The starting design is a nanobody of 126 residues, modelled against a calcium-binding protein from a Pseudovibrio bacterium, or possibly one domain of that protein. The structures are computed, as is every effect on binding described here, and none comes from an experiment.

Target sequence: MPSRNPGRDPGHDSDSYGRVTDYTNANSGKSYNGGNSDDLILGSQYNDTFSGGKGADRIEGGAGNDVLDGNRGSDTVKGGAGNDTITGGKGNDTLTGGTGSDTFIFERDDDKDVITDFDPGNDTILFEGFGNNRDSFNEIMNNASNQNGNVVINMGSGDELTLEGLSKSDLSSDDFSFG

Starting nanobody: QVQLQESGGGLVAAGGSLRLSCAASGNIDSIKILGWYRQAPGKERELVASILGDKITNYADSVKGRFTISRDNAKNTVYLAMASLKPEDTAVYYCAATGNYGNLFNGENPNAYDYWGQGTQVTVSS

Computed backbone of the complex, before any changes:
């Protein structure tokens, strides 16, 4: 009788979450808003729209062009395949676009977020609501630094965006949009 | 409340060009996506192009390579530059806007948009 489960530790272990919502076998796109608990949300192969709500949530879009919002808390959000729109929300979030041309939306008061796989020339970061203080590539680069093999962009007031595995020279104006 | 006003429509020969403008006013900070729809007589309103921020665009397949959407955030204006026009492009063109980020790629359903202009007629003669 095994007294331990060495094969039970993949990232979707439901013992770590207060609520698990699994659409991986759905036959259409889904919308779901999580509650105040730590949620695990697994998307369909179609265009999904998910919000984690409060708590430290994990959201995976799956295939399709998904709209994913961690909302509040320290969230983990994975777009998957397709052209995904990803917002970490408030709190320190970890964001992964996956394959396709993904859009990462960063707003004021989103705290310190990390994009693990930003693909220059293919993905885009939208800075929304920062006004004239952060409305150009030059302003972004003037506030960015290379740190430990990553790019760290200071957006003021404690807001910060880290692009893992990149240097400033990897980025161009086409990687950023402003609204 | 957001108000949208189109301009720039008219009559143009096939192969010609036209540039539409849409000025937004009112509570413009609530707008995330702006777009253009068109409706030909007897047909349903269909997406032409949409834009999120100043650079993130989506186009209907029928207009790719011929039409360009752009946005001037300082003037709260979205444009549709139309080139290589065909008689099939004849329609009333509507400006639309929404505060929902998710509608850029799901905008084929017009109910995804919250605000609409009055429309401007584009007529392409053969």
């Amino acid at each position: 009788m095994p007294s331990r489960n060495p094969g039970r530790d993949p990232g979707h272990d439901s013992d770590s979450y207060g609520r698990v919502t699994d659409y991986t076998n759905a036959n259409s796109g889904k919308s779901y808003n999580g509650g105040n608990s730590d949620d695990l949300i697994l998307g369909s192969q179609y265009n999904d729209t998910f919000s984690g709500g409060k708590g430290a949530d994990r959201i995976e879009g799956g295939a399709g062009n998904d709209v994913l919002d961690g909302n509040r808390g320290s969230d983990t959000v994975k777009g998957g395949a397709g052209n995904d729109t990803i917002t970490g929300g408030k709190g320190n979030d970890t964001l992964t676009g996956g394959t396709g041309s993904d859009t990462f939306i960063f707003e004021r008061d989103d705290d310190k977020d990390v994009i693990t796989d930003f693909d220059p020339g293919n993905d885009t970061i939208l800075f929304e609501g920062f006004g004239n203080n952060r409305d150009s590539f030059n302003e972004i680069m003037n506030n960015a630094s290379n740190q430990n093999g990553n790019v760290v962009i200071n957006m003021g007031s404690g807001d910060e965006l880290t692009l893992e595995g990149l240097s400033k020279s990897d980025l161009s104006s086409d990687d950023f949009s402003f609204g | 409340q957001v108000q949208l006003q189109e301009s720039g429509g008219g009559l143009v020969a096939a192969g010609g060009s036209l540039r539409l403008s849409c000025a937004a006013s009112g509570n413009i900070d609530s707008i995330k996506i702006l777009g253009w729809y068109r409706q030909a007589p007897g047909k349903e309103r269909e997406l032409v192009a949409s834009i999120l921020g100043d650079k993130i665009t989506n186009y209907a397949d029928s207009v790719k390579g011929r039409f360009t959407i752009s946005r001037d955030n300082a003037k709260n204006t979205v444009y549709l530059a139309m080139a290589s026009l065909k008689p099939e492009d004849t329609a009333v063109y509507y400006c639309a806007a929404t505060g929902n980020y998710g509608n850029l790629f799901n905008g084929e359903n017009p109910n995804a948009y919250d605000y609409w202009g009055q429309g401007t007629q584009v007529t392409v003669s053969s």

Residues are numbered sequentially along each chain, without an antibody numbering scheme. The binder's CDR2 lies along the target's last strand, where D54 and K55 form hydrogen bonds, joined by framework residue N73. Beside them, binder L52 rests on target L126, and binder I56 on target T103, T124 and S177. In CDR1, K32 forms a salt bridge with target E128. CDR3 reaches the target through Y101, F105 and N106. This design is the running best as the steps begin.

Binder G53, in CDR2, only grazes target L126, S177, F178 and G179. How would G53→T change the binder's engagement with the target?

Prediction: It weakens engagement sharply, and the mutation is dropped. The variant has no reliable bound position. Glycine takes almost no room and allows unusual backbone angles, so a branched threonine probably either crowds the target or distorts the loop.

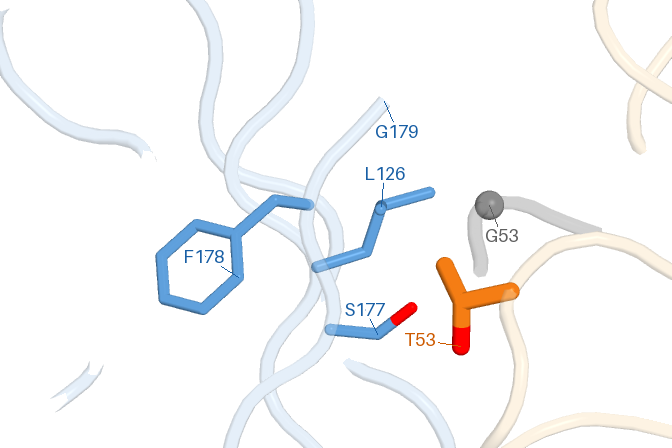
G53→T beside target L126, S177, F178 and G179, with the old side chain gray, the new one orange and target residues blue. Dashes in these pictures mark polar contacts in a single prediction; the text follows the consensus of the predictions, so the two can differ.

Binder F105, in CDR3, rests against target N83. Where does the F105→L variant land relative to the running best?

Prediction: Above it, so this becomes the running best. Leucine lies against target N47 and V67 instead, and binder L104 gains contact with target T85, while binder N106 gives up its hydrogen bond to N47. The smaller side chain may let the loop settle more snugly onto the target's strands.

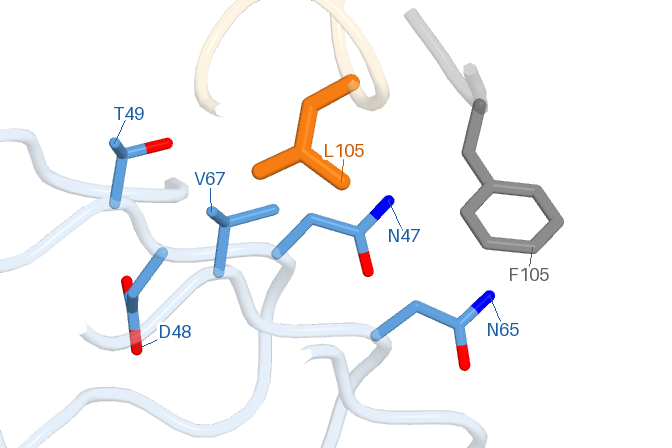
F105→L with target N47, D48, T49, N65 and V67.

Binder L52, in CDR2, leans on target L126. Would you expect L52→Q to help this binder engage the target?

Prediction: No, it should hinder engagement severely, and leucine stays. No dependable complex emerges. Two leucines shield each other from water, whereas glutamine probably brings a polar amide to a spot with nothing to hydrogen-bond to.

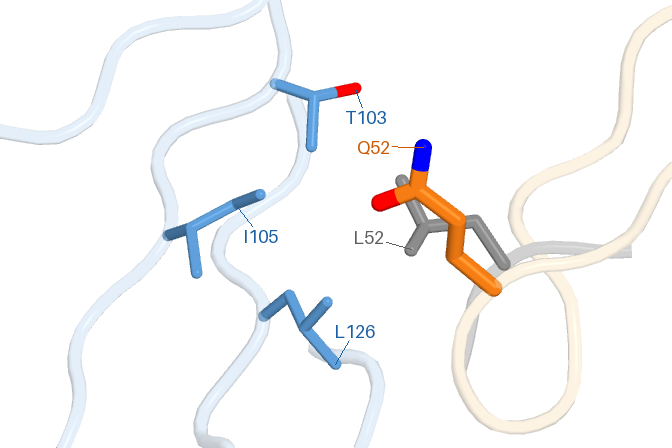
L52→Q with target T103, I105 and L126.

In the binder's CDR3, G99 has no lasting contact with the target, while L105 touches target N47 and V67. How would G99→T together with L105→N change engagement?

Prediction: It leaves engagement about the same, and neither mutation is kept from this step. T99 also stays clear of the target. N105 still touches V67 and hydrogen-bonds to target T49 and the backbone of D48, but binder K55 loses its backbone bond to target S177. Gains and losses may cancel, though the effects of the two mutations cannot be separated.

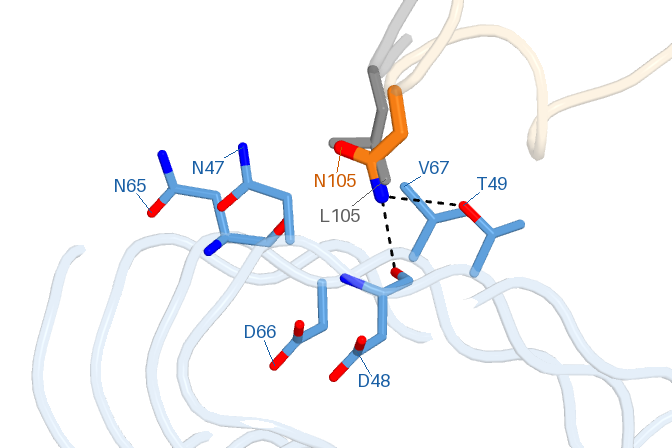
L105→N with target N47, D48, T49, N65, D66 and V67.

Binder G53 still sits lightly against target L126 and the end of the last strand, S177 to G179. Where does the G53→Y variant land relative to the running best?

Prediction: Far below it, so glycine remains. The binder again lacks a convincing placement. With both threonine and a large aromatic faring badly, the position seems to need glycine's small size, its backbone freedom, or both.

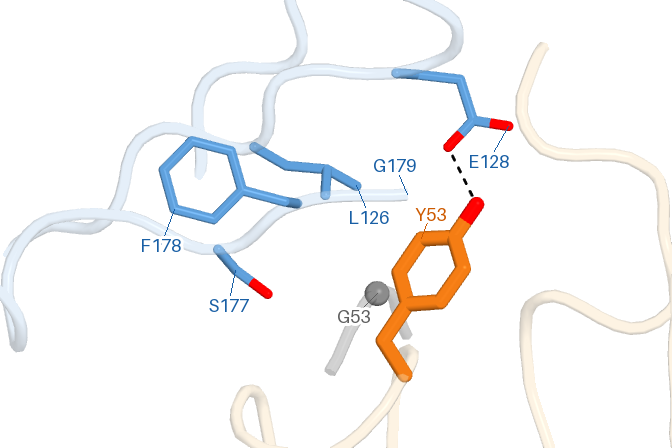
G53→Y with target L126, E128, S177, F178 and G179.

Binder K55, in CDR2, hydrogen-bonds to the backbone of target S173 and F176, and uses its own backbone to bond to S177. Would you expect K55→G to help?

Prediction: No, it should hinder engagement greatly, and lysine is retained. The variant cannot be placed on the target with confidence. Lysine's long, positively charged side chain suits the backbone oxygens where the target's short helix gives way to its last strand. Glycine removes that likely anchor and may also loosen the loop.

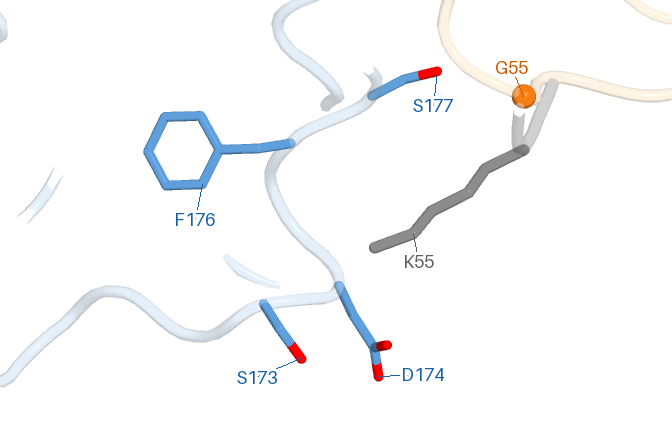
K55→G with target S173, D174, F176 and S177.

Binder N58, in CDR2, makes no persistent contact with the target. How would N58→D change engagement?

Prediction: It leaves engagement essentially unchanged, and the running best stands. Aspartate makes no lasting contact either. The shape is similar, and the new charge is probably too far from the target to matter.

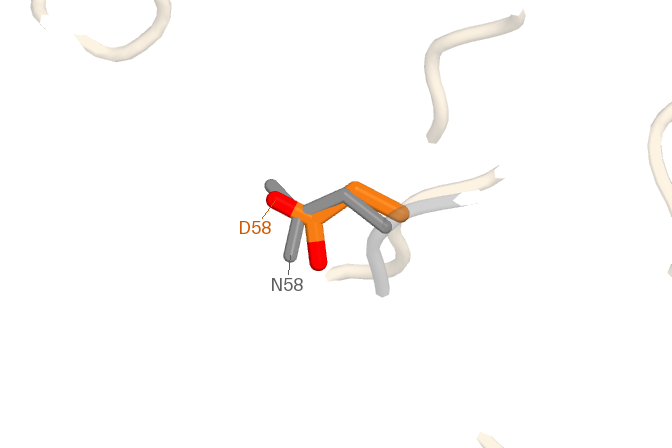
N58→D, with no target residue near enough to be drawn.

Binder Y101, in CDR3, lies on target I105 and hydrogen-bonds to target E107. Where does the Y101→D variant land relative to the running best?

Prediction: Far below it, and the mutation is discarded. No trustworthy binding arrangement is found. Tyrosine offers a ring to the isoleucine and a hydroxyl to the glutamate. Aspartate has neither, and its negative charge is likely repelled by target E107 and nearby E128.

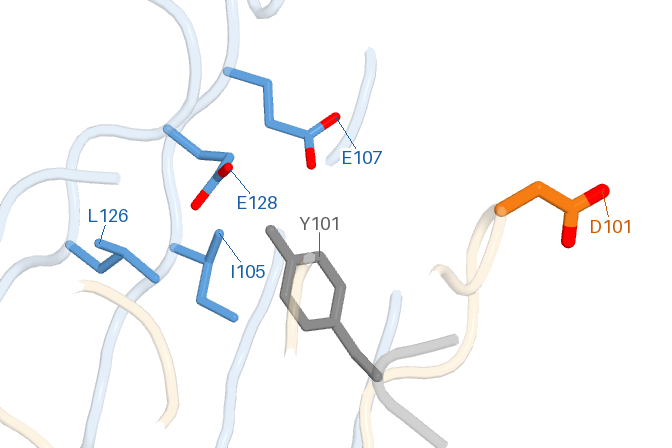
Y101→D with target I105, E107, L126 and E128.

Binder G53 brushes target L126 and the last strand, while L104, in CDR3, covers target V67 and T85. Would you expect G53→P together with L104→K to help?

Prediction: No, the pair should hinder engagement severely, and both are dropped. The binder has no well-supported position. Proline constrains a site where other glycine replacements have already fared badly, and lysine brings charge to a largely nonpolar contact. Either could be responsible.

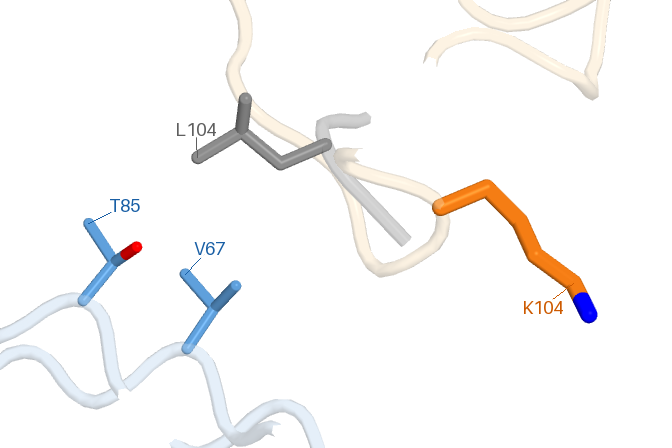
L104→K with target V67 and T85.

In the binder's CDR3, L105 rests on target N47 and V67, and G107 has no regular contact. How would L105→N together with G107→R change engagement?

Prediction: It strengthens engagement, and both mutations enter the new running best. N105 again hydrogen-bonds to target T49 and the backbone of D48, while R107 finds no steady partner. Arginine might shape the loop or add long-range attraction to this acidic target, but the contacts do not show why this pair improves when L105→N with G99→T does not. Neither mutation can take the credit alone.

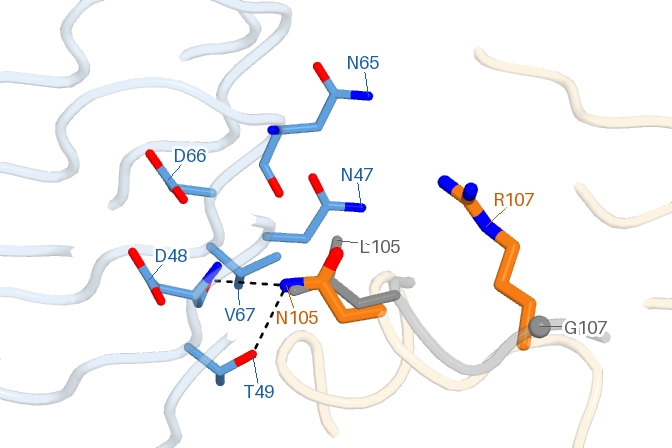
L105→N and G107→R with target N47, D48, T49, N65, D66 and V67.

Binder I28, in CDR1, has no lasting target contact, and G102, in CDR3, skims target T49 and V67. Where does the variant with I28→T and G102→L land relative to the running best?

Prediction: Far below it, so neither is kept. T28 stays off the target and L102 only grazes V67. Binder L104 loses its contacts with target V67 and T85, and binder K32 no longer rests on target E128. The added bulk at 102 may displace CDR3, although the CDR1 mutation could contribute.

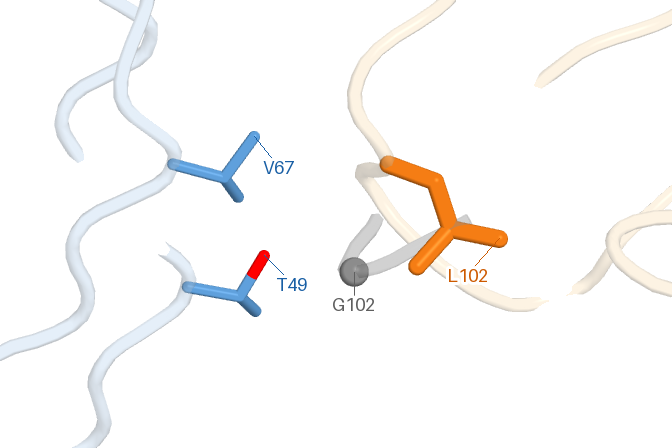
G102→L with target T49 and V67.

Binder D54 hydrogen-bonds to target S177 and F178 through both side chain and backbone, and also rests on F178. Binder L104 lies on target V67 and T85. Would you expect D54→E together with L104→F to help?

Prediction: No, it should hinder engagement greatly, and both are set aside. E54 keeps only its backbone bond to S177 and its packing on F178, and F104 just brushes T85. Binder K32 switches its salt bridge from target E107 to E128, and binder N105 gains contact with V67. Glutamate may be too long for aspartate's bonding geometry, but the poorly seated phenylalanine could share the blame.

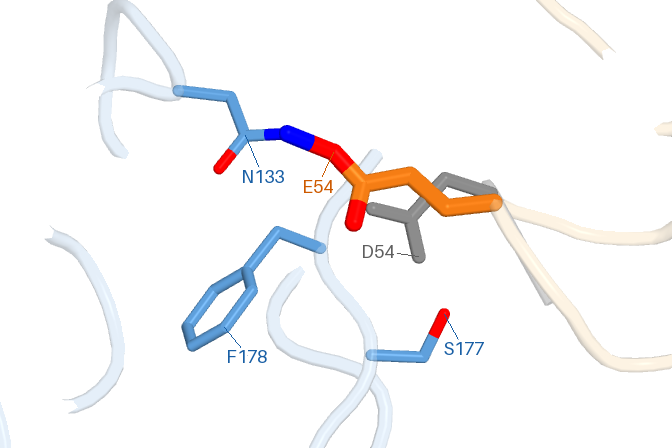
D54→E with target N133, S177 and F178.

Binder L104 still spans target V67 and T85. How would L104→Y alone change engagement?

Prediction: It weakens engagement, so leucine stays. Tyrosine keeps V67 but loses T85. Binder Y101 gains a hydrogen bond to target E128 and binder N105 touches V67, without making up the difference. A branched aliphatic side chain seems to fit this patch better than a flat ring.

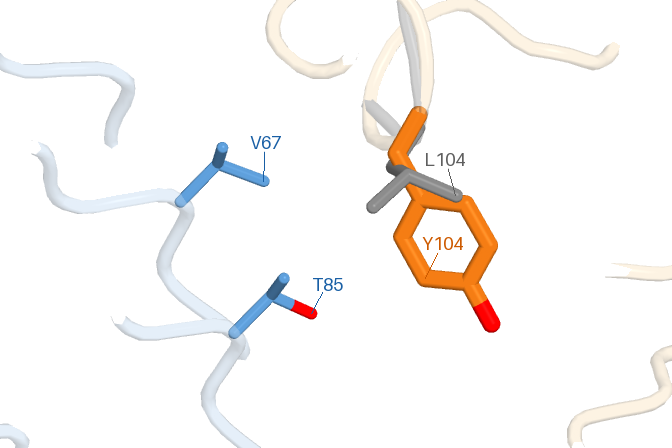
L104→Y with target V67 and T85.

Binder N105 hydrogen-bonds to target T49 and the backbone of D48. Where does the N105→H variant land relative to the running best?

Prediction: Below it, and asparagine is retained. Histidine preserves those bonds, adds one to the backbone of target N65, and lies against target N47, D66 and V67. These richer contacts do not explain the decline. Since phenylalanine also trails leucine here, a ring may be awkward to accommodate.

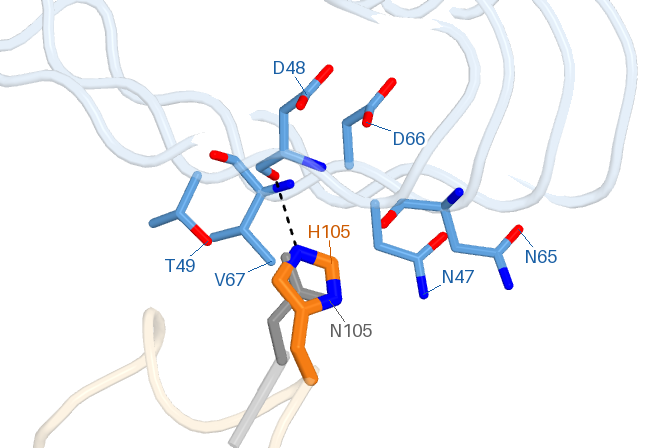
N105→H with target N47, D48, T49, N65, D66 and V67.

Binder L34, in CDR1, has no sustained target contact, and G102 lightly touches target T49 and V67. Would you expect L34→M together with G102→L to help?

Prediction: No, it should hinder engagement badly, and both are dropped. M34 stays away from the target and L102 again only grazes V67. Binder K32 loses its packing on target E128, K55 its backbone bond to target S177, and I56 its contact with target T103. G102→L is common to two large declines, which makes it the likelier cause, though it is never tried alone.

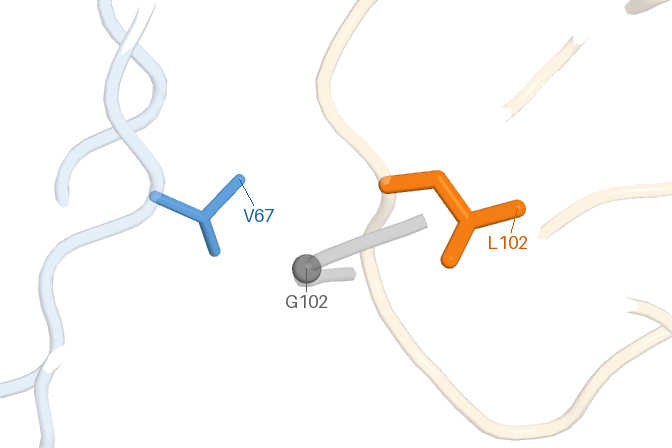
G102→L with target V67.

The best design overall is the one from step 10, which differs from the start by F105→N and G107→R. It is predicted to engage the target far better than the starting design, with moderate confidence in the modelled interface.

Final nanobody: QVQLQESGGGLVAAGGSLRLSCAASGNIDSIKILGWYRQAPGKERELVASILGDKITNYADSVKGRFTISRDNAKNTVYLAMASLKPEDTAVYYCAATGNYGNLNNRENPNAYDYWGQGTQVTVSS

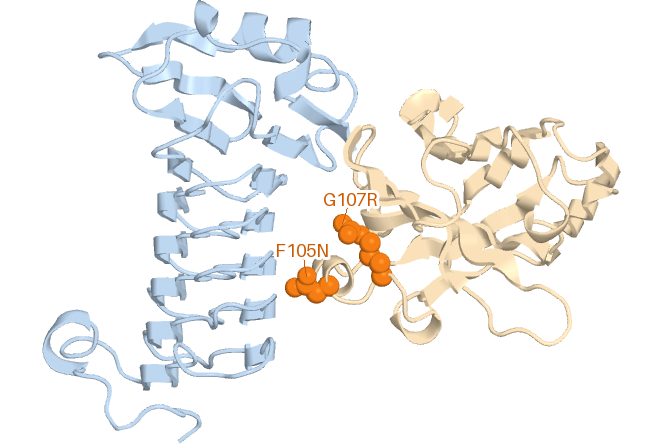
The final complex, with the target pale blue, the binder pale orange and the side chains that differ from the start as orange spheres.

For this target, the predictions favor a CDR2 that follows the last strand closely. That means nonpolar L52 against target L126, glycine at 53, a long hydrogen-bond donor such as K55 reaching the backbone of target S173 and F176, and probably the short D54 for target S177 and F178. Binder I56, N73 and K32 add support in the models, K32 through a salt bridge with target E107, but none is varied.

In CDR3, the predictions favor Y101 across target I105 and E107, aliphatic L104 over target V67 and T85, and a compact side chain at 105, best seen as asparagine bonding to target D48 and T49 with R107 also present. They argue against replacing G53, making 52 polar, stripping the side chain from 55, putting negative charge at 101, placing rings at 104 or 105 and, less certainly, adding bulk at 102.